Client: The target is an ASCH domain-containing protein from Bacteroidota.

Target sequence: MGKIQSSIKQLWNAFINDHPEYRDKNIPPSFYFCDNEKDANTCAHLVLKRIKQATATSLWWFETHKESLPEINDLNIVTDWDGNAVAVIKTTQIDLVLFNQVTLEFAKIEGEGDGSLAYWKKVHRAFYTREMQNSPDSFDEEMLIVCEQFITLYP

Starting minibinder sequence: ETGEQRRRRFERGRAQRLYALLAGAVSTVRAIEDALPDSDGDRKRRLEKAMALAERFMARLAVKIEELA

Folding the sequences together gives this model.
Amino acid sequence: MGKIQSSIKQLWNAFINDHPEYRDKNIPPSFYFCDNEKDANTCAHLVLKRIKQATATSLWWFETHKESLPEINDLNIVTDWDGNAVAVIKTTQIDLVLFNQVTLEFAKIEGEGDGSLAYWKKVHRAFYTREMQNSPDSFDEEMLIVCEQFITLYP
Amino acid sequence: ETGEQRRRRFERGRAQRLYALLAGAVSTVRAIEDALPDSDGDRKRRLEKAMALAERFMARLAVKIEELA
Repeated sequence: MGKIQSSIKQLWNAFINDHPEYRDKNIPPSFYFCDNEKDANTCAHLVLKRIKQATATSLWWFETHKESLPEINDLNIVTDWDGNAVAVIKTTQIDLVLFNQVTLEFAKIEGEGDGSLAYWKKVHRAFYTREMQNSPDSFDEEMLIVCEQFITLYP
Repeated sequence: ETGEQRRRRFERGRAQRLYALLAGAVSTVRAIEDALPDSDGDRKRRLEKAMALAERFMARLAVKIEELA
């Protein structure tokens, strides 16, 4: 078992010791946010501090990569860029929203930067543009976003 | 409450949450449909693409809901 997989198992075992109602569940999927080390580590830290409580994934990503759709009550393990386990989160809300209709309230819940909608849109335009750069598709203000909210359960 | 009763309550709740998400997606598609008559060129193509993706998302949700029946 590698150091990274050991980190995930250790966090999960500590979690179910504190939360025995989950002891019969399999270790959930793990992931890091964003597409670079600095942002992934910043986002993981914000999740740990309960400042980041949402994420916004383009519907394009789910359909292009055939990723499993999120569901309320899904558990996930957030890692840093290197795969070290940081937090257990639980999905509490999911909405399908046009990019240009994302709200200030959602931007505040996502908790990145200064929490403003302007900052949120700037960062996400850049992110979705990079995400699509090697595809026939491109960012668009009316593209669909899967907006997920979550709570940090552990530590 | 027994473990079996808890599972049944959880499963009914899951179906209800999936239906709510599906209803939201339908609402979003209707908003796109309402915008289409006033759109042209590149905007129309982008809205049609967004609608197609939303319809695939809804189809995937419908499959999940059927699996609970």

Consultant: All the structures and binding outcomes we discuss are computed predictions, not measurements.

Client: Is the A35R design better, worse or the same for binding, compared with our starting baseline?

Consultant: Worse, by prediction. Binder Ala35, in the first helix, has no steady contact, whereas arginine reaches target Leu98 and forms a salt bridge with target Glu142. Elsewhere, however, binder Leu18, Arg60 and Leu61 lose contacts with target Glu71, Glu67 and Leu69, respectively. Those losses may outweigh the gain, and the swap is dropped.

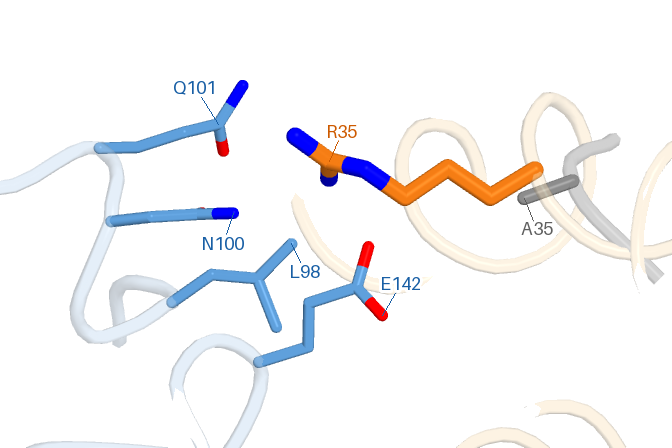
A35R is shown with the old side chain in gray, the new one in orange, and target Leu98, Asn100, Gln101 and Glu142 in blue. Dashes in these pictures mark polar contacts in a single prediction; a bond that most other predictions lack is treated as absent in the text.

Client: Does K64L make this a weaker binder?

Consultant: Yes, it is predicted to be weaker. Binder Lys64, in the second helix, lies against target Leu69 and pairs with target Glu71. Leucine has no charge to offer and only grazes that glutamate, which probably explains the decline.

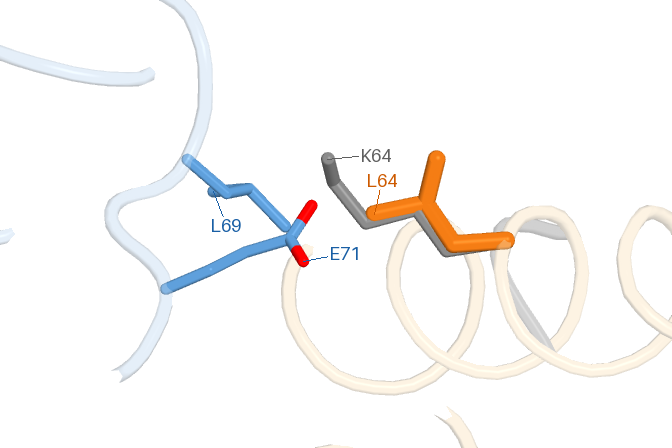
K64L is shown beside target Leu69 and Glu71.

Client: Is it correct to say that R14H outperforms the baseline?

Consultant: No, its predicted binding is far worse. Binder Arg14, in the first helix, also forms a salt bridge with target Glu71; the shorter, mostly neutral histidine merely brushes target Ile72. Binder Phe10 gains contact with target Asn73, but binder Leu18, Leu61 and Lys64 lose packing. A long, positive side chain seems to help seat this end of the interface.

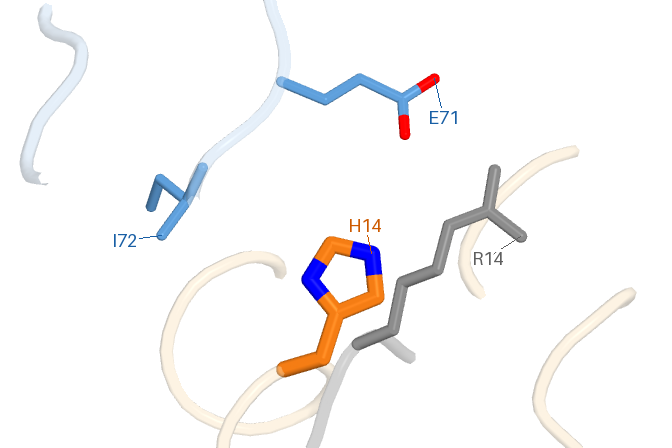
R14H is shown with target Glu71 and Ile72.

Client: Is the L21I design worse at binding than the baseline?

Consultant: No, it is predicted to be better. Binder Leu21, in the first helix, rests against target Ile94, while isoleucine meets both Ile94 and Ile72. Branching closer to the backbone may fit this hydrophobic patch more snugly. Binder Ala25 also gains contact with target Leu96, although binder Leu61 and Lys64 let go of target Leu69. This design becomes the baseline.

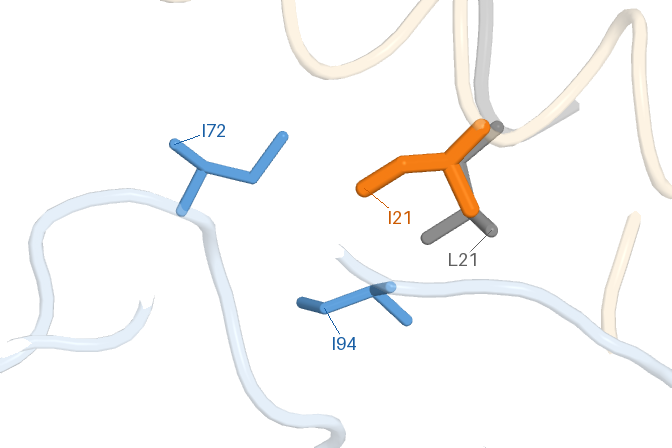
L21I is shown with target Ile72 and Ile94.

Client: Should K49Y go into the affinity-maturation round?

Consultant: No, it is expected to undermine binding severely. Binder Lys49, in the second helix, forms a salt bridge with target Asp137, which neutral tyrosine cannot replace. That loss is a plausible cause, but the design cannot be placed reliably on the target, so its contacts are unknown.

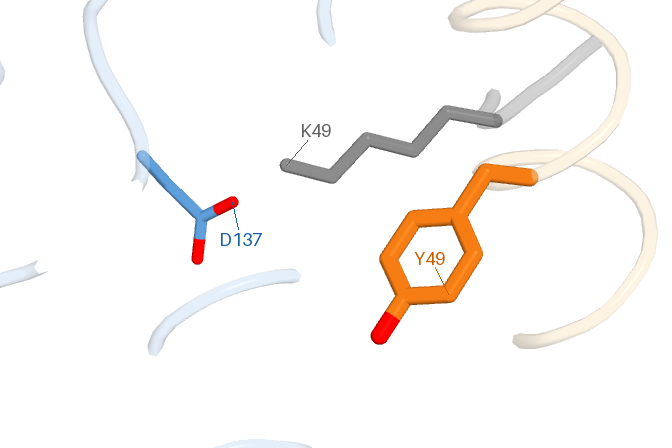
K49Y is shown near target Asp137, with the variant laid onto the earlier design's pose.

Client: Does R60Y weaken or strengthen binding?

Consultant: It greatly weakens modelled binding. From the second helix, binder Arg60 forms a salt bridge with target Glu63, hydrogen-bonds to the backbone of target Glu67 and leans on target Leu69. Tyrosine keeps only the last of these, suggesting that the polar contacts matter. Binder Thr28 picks up target Leu98, while binder Leu18 loses target Glu71.

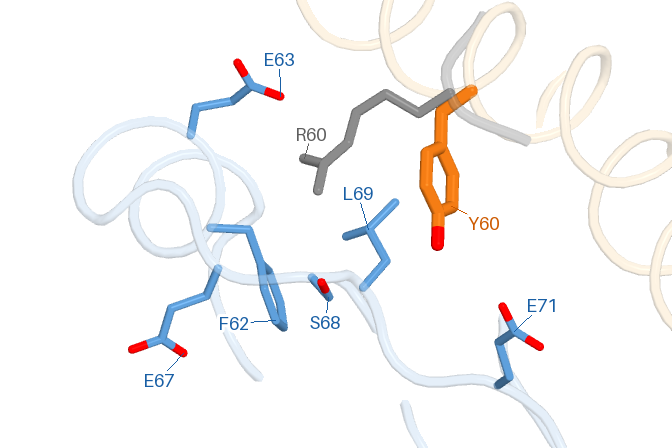
R60Y is shown among target residues including Glu63, Glu67 and Leu69.

Client: How does F57Y compare with the baseline: better, worse or the same?

Consultant: Better, by prediction. At binder position 57, in the second helix, either ring sits against target Leu59, Leu69 and Leu96, so the local contacts do not explain the benefit of the hydroxyl. Elsewhere, binder Ile32 gains target Leu144 and binder Leu61 regains target Leu69, perhaps through a small adjustment in fit. The baseline now carries L21I and F57Y.

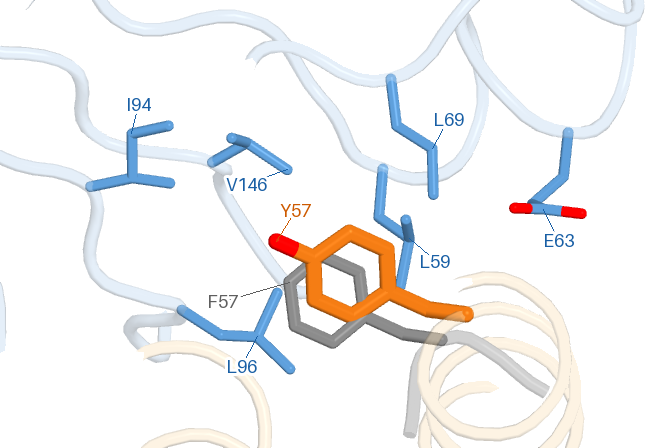
F57Y is shown among target residues including Leu59, Leu69 and Leu96.

Client: Do I21L, K49R and Y57F together make a weaker binder?

Consultant: Yes, a much weaker one in the predictions. Binder Leu21 keeps target Ile94 but loses Ile72, and binder Ala25 loses target Leu96. Binder Arg49 preserves the salt bridge to target Asp137, and binder Phe57 touches the same leucines as tyrosine. Undoing both helpful swaps probably hurts, but the share due to K49R cannot be separated.

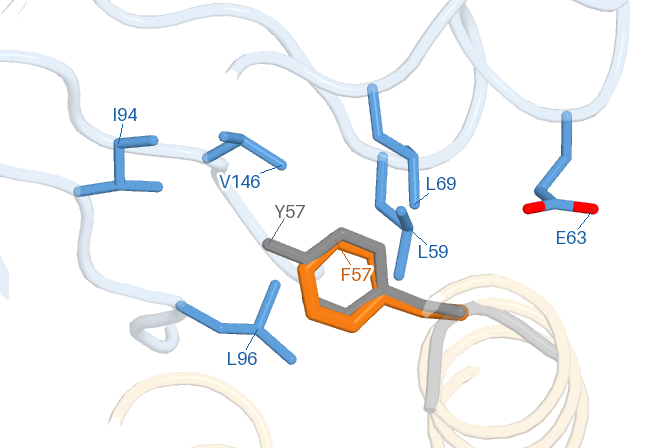
Y57F is shown among target residues including Leu59, Leu69 and Leu96.

Client: Is it correct that A35R, made on the present baseline, outperforms it?

Consultant: No, predicted performance is on par. Unlike alanine, binder Arg35 again reaches target Leu98 and pairs with target Glu142, now without losses elsewhere. Its effect apparently depends on the surrounding sequence, and an added salt bridge need not bring a gain. The baseline stays.

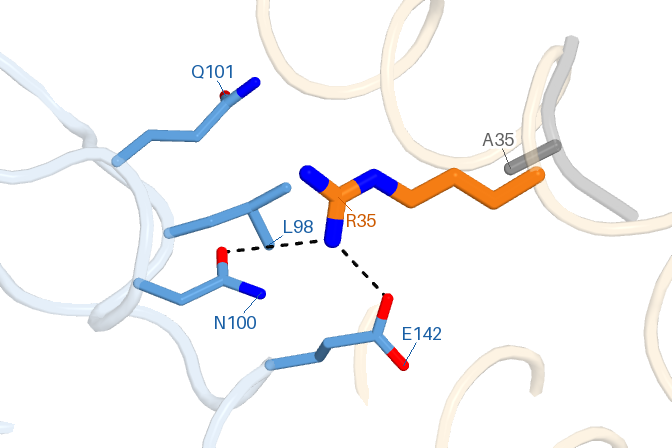
A35R is shown with target Leu98, Asn100, Gln101 and Glu142.

Client: Is the design combining A35R, P37K and L53M worse at binding than the baseline?

Consultant: No, it is computed to be better. Binder Arg35 contacts target Leu98 and Glu142 and adds a hydrogen bond to target Asn100. Binder position 37 has no steady contact before or after, though lysine generally suits a helix better than proline. In the second helix, flexible Met53 covers target Leu59, Trp60 and Glu63, just as leucine does. Binder Ala25 loses target Leu96, and binder Ile32 loses target Leu144. No single swap can take the credit, and all three enter the baseline.

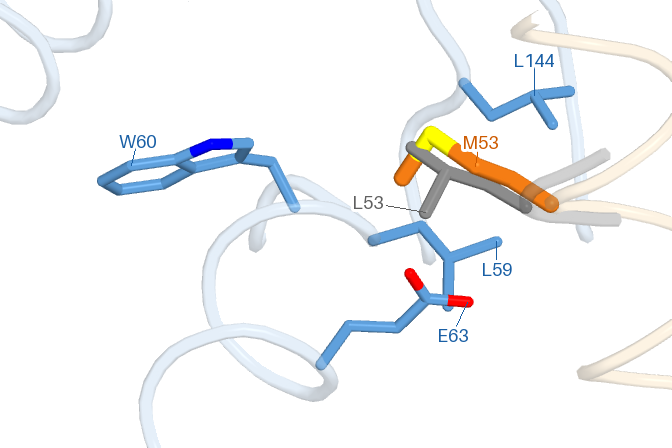
L53M is shown with target Leu59, Trp60, Glu63 and Leu144.

Client: Should M53F go forward into affinity maturation?

Consultant: No, predicted binding falls sharply. Binder Phe53 keeps target Leu59 but trades Trp60 and Glu63 for Leu69 and Leu96, the target leucines that binder Tyr57 covers in the baseline. Binder Arg14 and Leu18 lose target Glu71, and binder Arg17 loses target Asn73, although binder Arg35 gains packing against target Glu142. The rigid ring may push the binder into a different seating.

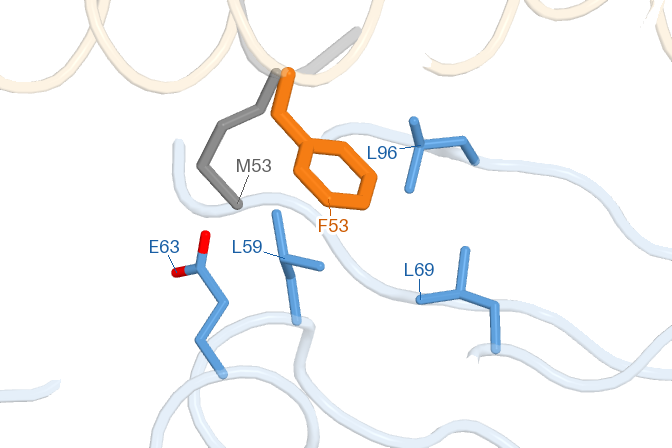
M53F is shown with target Leu59, Glu63, Leu69 and Leu96, with the old binder laid onto the new pose.

Client: Do E11N, A31E and V63E together weaken or strengthen binding?

Consultant: Neither; predicted binding holds about steady. Binder positions 11 and 63, in the first and second helices, make no lasting contact either way. Binder Ala31 skims target Gln101, and glutamate there only skims target Leu98 and Gln101. These positions seem too peripheral to matter much, and the swaps are not kept.

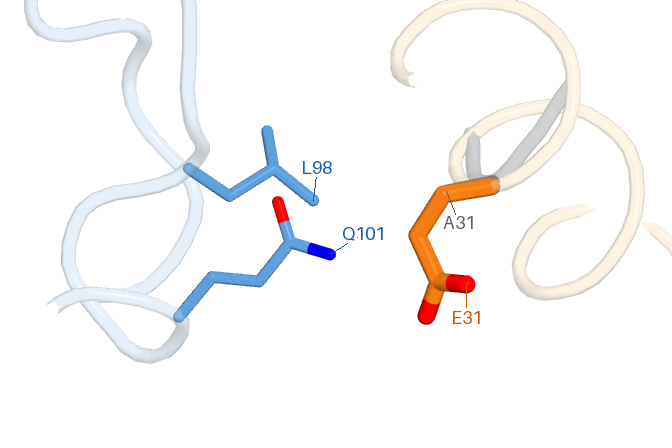
A31E is shown with target Leu98 and Gln101.

Client: Is the design with R35Q, L47R and K64F better, worse or the same?

Consultant: Far worse, by prediction. In the baseline, binder Arg35 and Lys64 pair with target Glu142 and Glu71, respectively, and binder Leu47, in the second helix, lies against Glu142. The swaps remove both positive partners and put a charge at a packing position. Any of this could hurt, but with no dependable pose the new contacts are unknown.

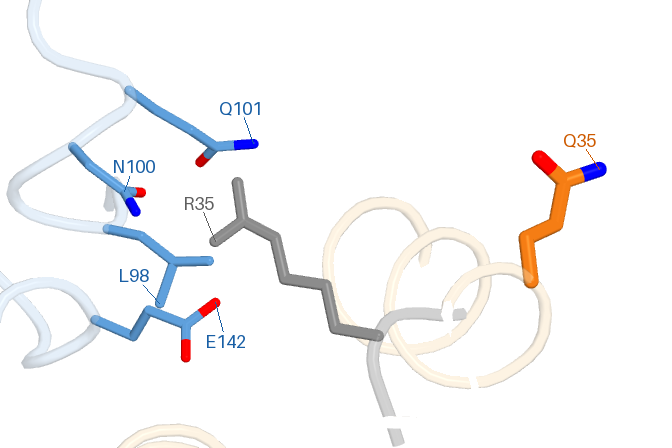
R35Q is shown near target Leu98, Asn100, Gln101 and Glu142, with the variant laid onto the earlier design's pose.

Client: Does A31E alone make a weaker binder?

Consultant: No, modelled binding is essentially unchanged. Reaching from the first helix, glutamate adds only a glancing touch of target Leu98 to alanine's faint contact with target Gln101. Its charge probably stays in water. The baseline keeps alanine.

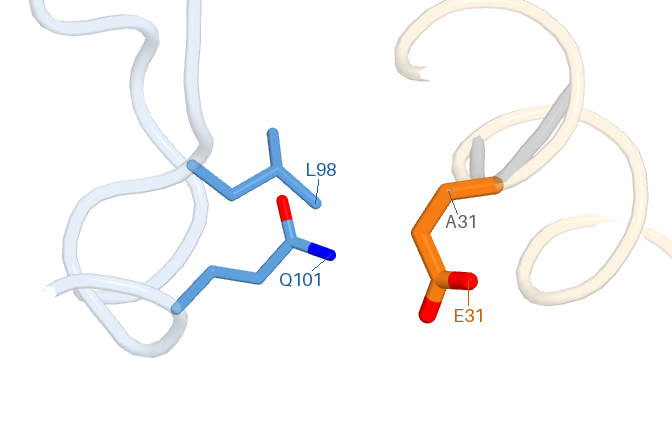
A31E is shown beside target Leu98 and Gln101.

Client: Is it correct that E11N alone outperforms the baseline?

Consultant: No, the two are predicted to be on par. Neither side chain at binder position 11 engages the target steadily. Binder Lys64 gains a hydrogen bond to the backbone of target Leu69, with no evident benefit, so the swap is left out.

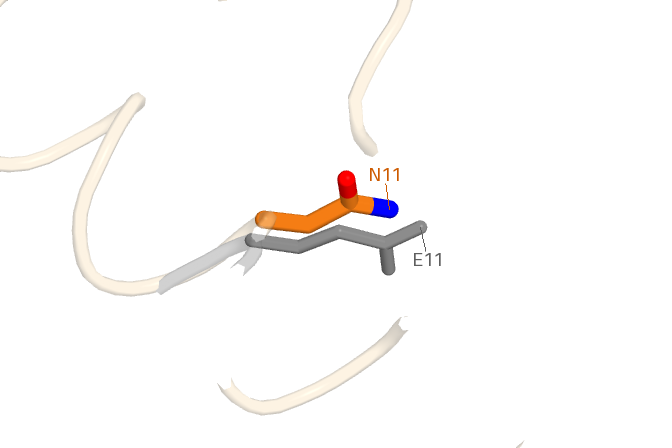
E11N is shown with no target residue close enough to be drawn.

Client: Is the S27D design worse at binding than the baseline?

Consultant: No, it is expected to be about equivalent. Neither serine nor aspartate at binder position 27, in the first helix, holds a target contact, which probably explains why the charge is tolerated. The baseline is unchanged.

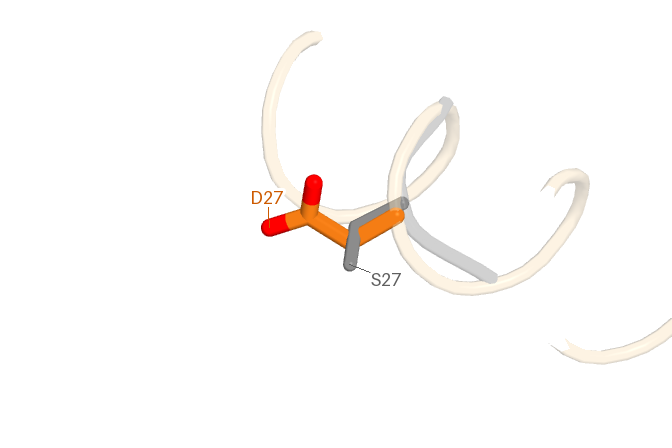
S27D is shown with no target residue near enough to appear.

Client: Should T28F, R46Y and A50K go into the affinity-maturation round together?

Consultant: No, they are predicted to damage binding badly. Binder Thr28, in the first helix, touches target Leu96 and hydrogen-bonds to its backbone. In the second helix, binder Arg46 pairs with target Asp140, and binder Ala50 sits against target Leu144. Phenylalanine lacks the hydroxyl, tyrosine lacks the charge, and lysine may crowd a hydrophobic spot. No trustworthy pose emerges, so these remain possibilities, and no swap can be singled out.

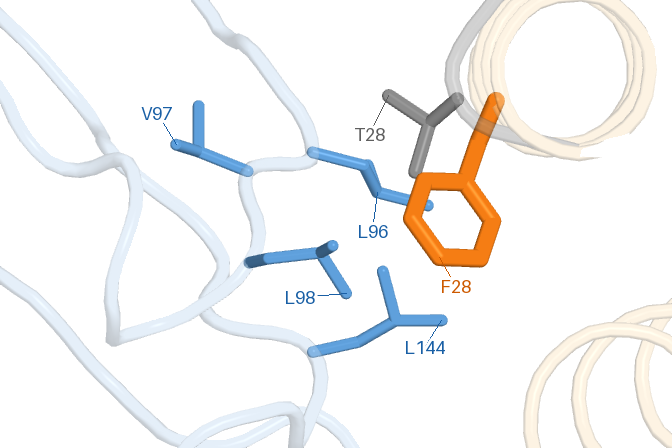
T28F is shown near target Leu96, Val97, Leu98 and Leu144, with the variant laid onto the earlier design's pose.

Client: Which design is best overall?

Consultant: The one carrying L21I, A35R, P37K, L53M and F57Y. It is predicted to bind far better than the start, with a confidently modelled interface.

Final sequence: ETGEQRRRRFERGRAQRLYAILAGAVSTVRAIEDRLKDSDGDRKRRLEKAMAMAERYMARLAVKIEELA

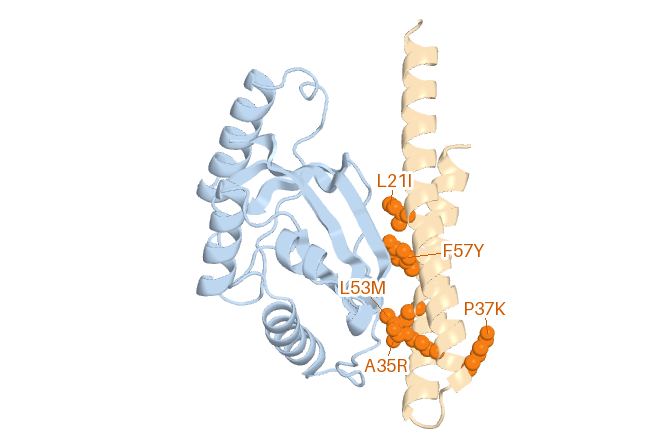
The whole final complex is shown with the target in pale blue, the binder in pale orange and the side chains that differ from the start as orange spheres.

Client: What does this target want from a binder?

Consultant: The predictions favor a closely fitted hydrophobic center: binder Ile21 against target Ile72 and Ile94, and binder Tyr57 against target Leu59, Leu69 and Leu96. Binder position 53 suits methionine or leucine rather than phenylalanine. Small Thr28 and Ala50 on the binder look worth keeping, though they change only within a group.

Around that center, the predictions favor long, positive side chains: binder Arg14 and Lys64 for target Glu71, binder Lys49 for target Asp137, and binder Arg60 for the backbone of target Glu67. Binder Arg43, Arg46 and Arg56 pair with target Glu142, Asp140 and Glu63, respectively, though none is changed alone. Binder Arg35 is part of a gain only alongside P37K and L53M, while binder positions 11, 27, 31 and 63 tolerate the swaps tried without benefit. Above all, the predictions argue against trading the positive contacts for aromatic or hydrophobic side chains.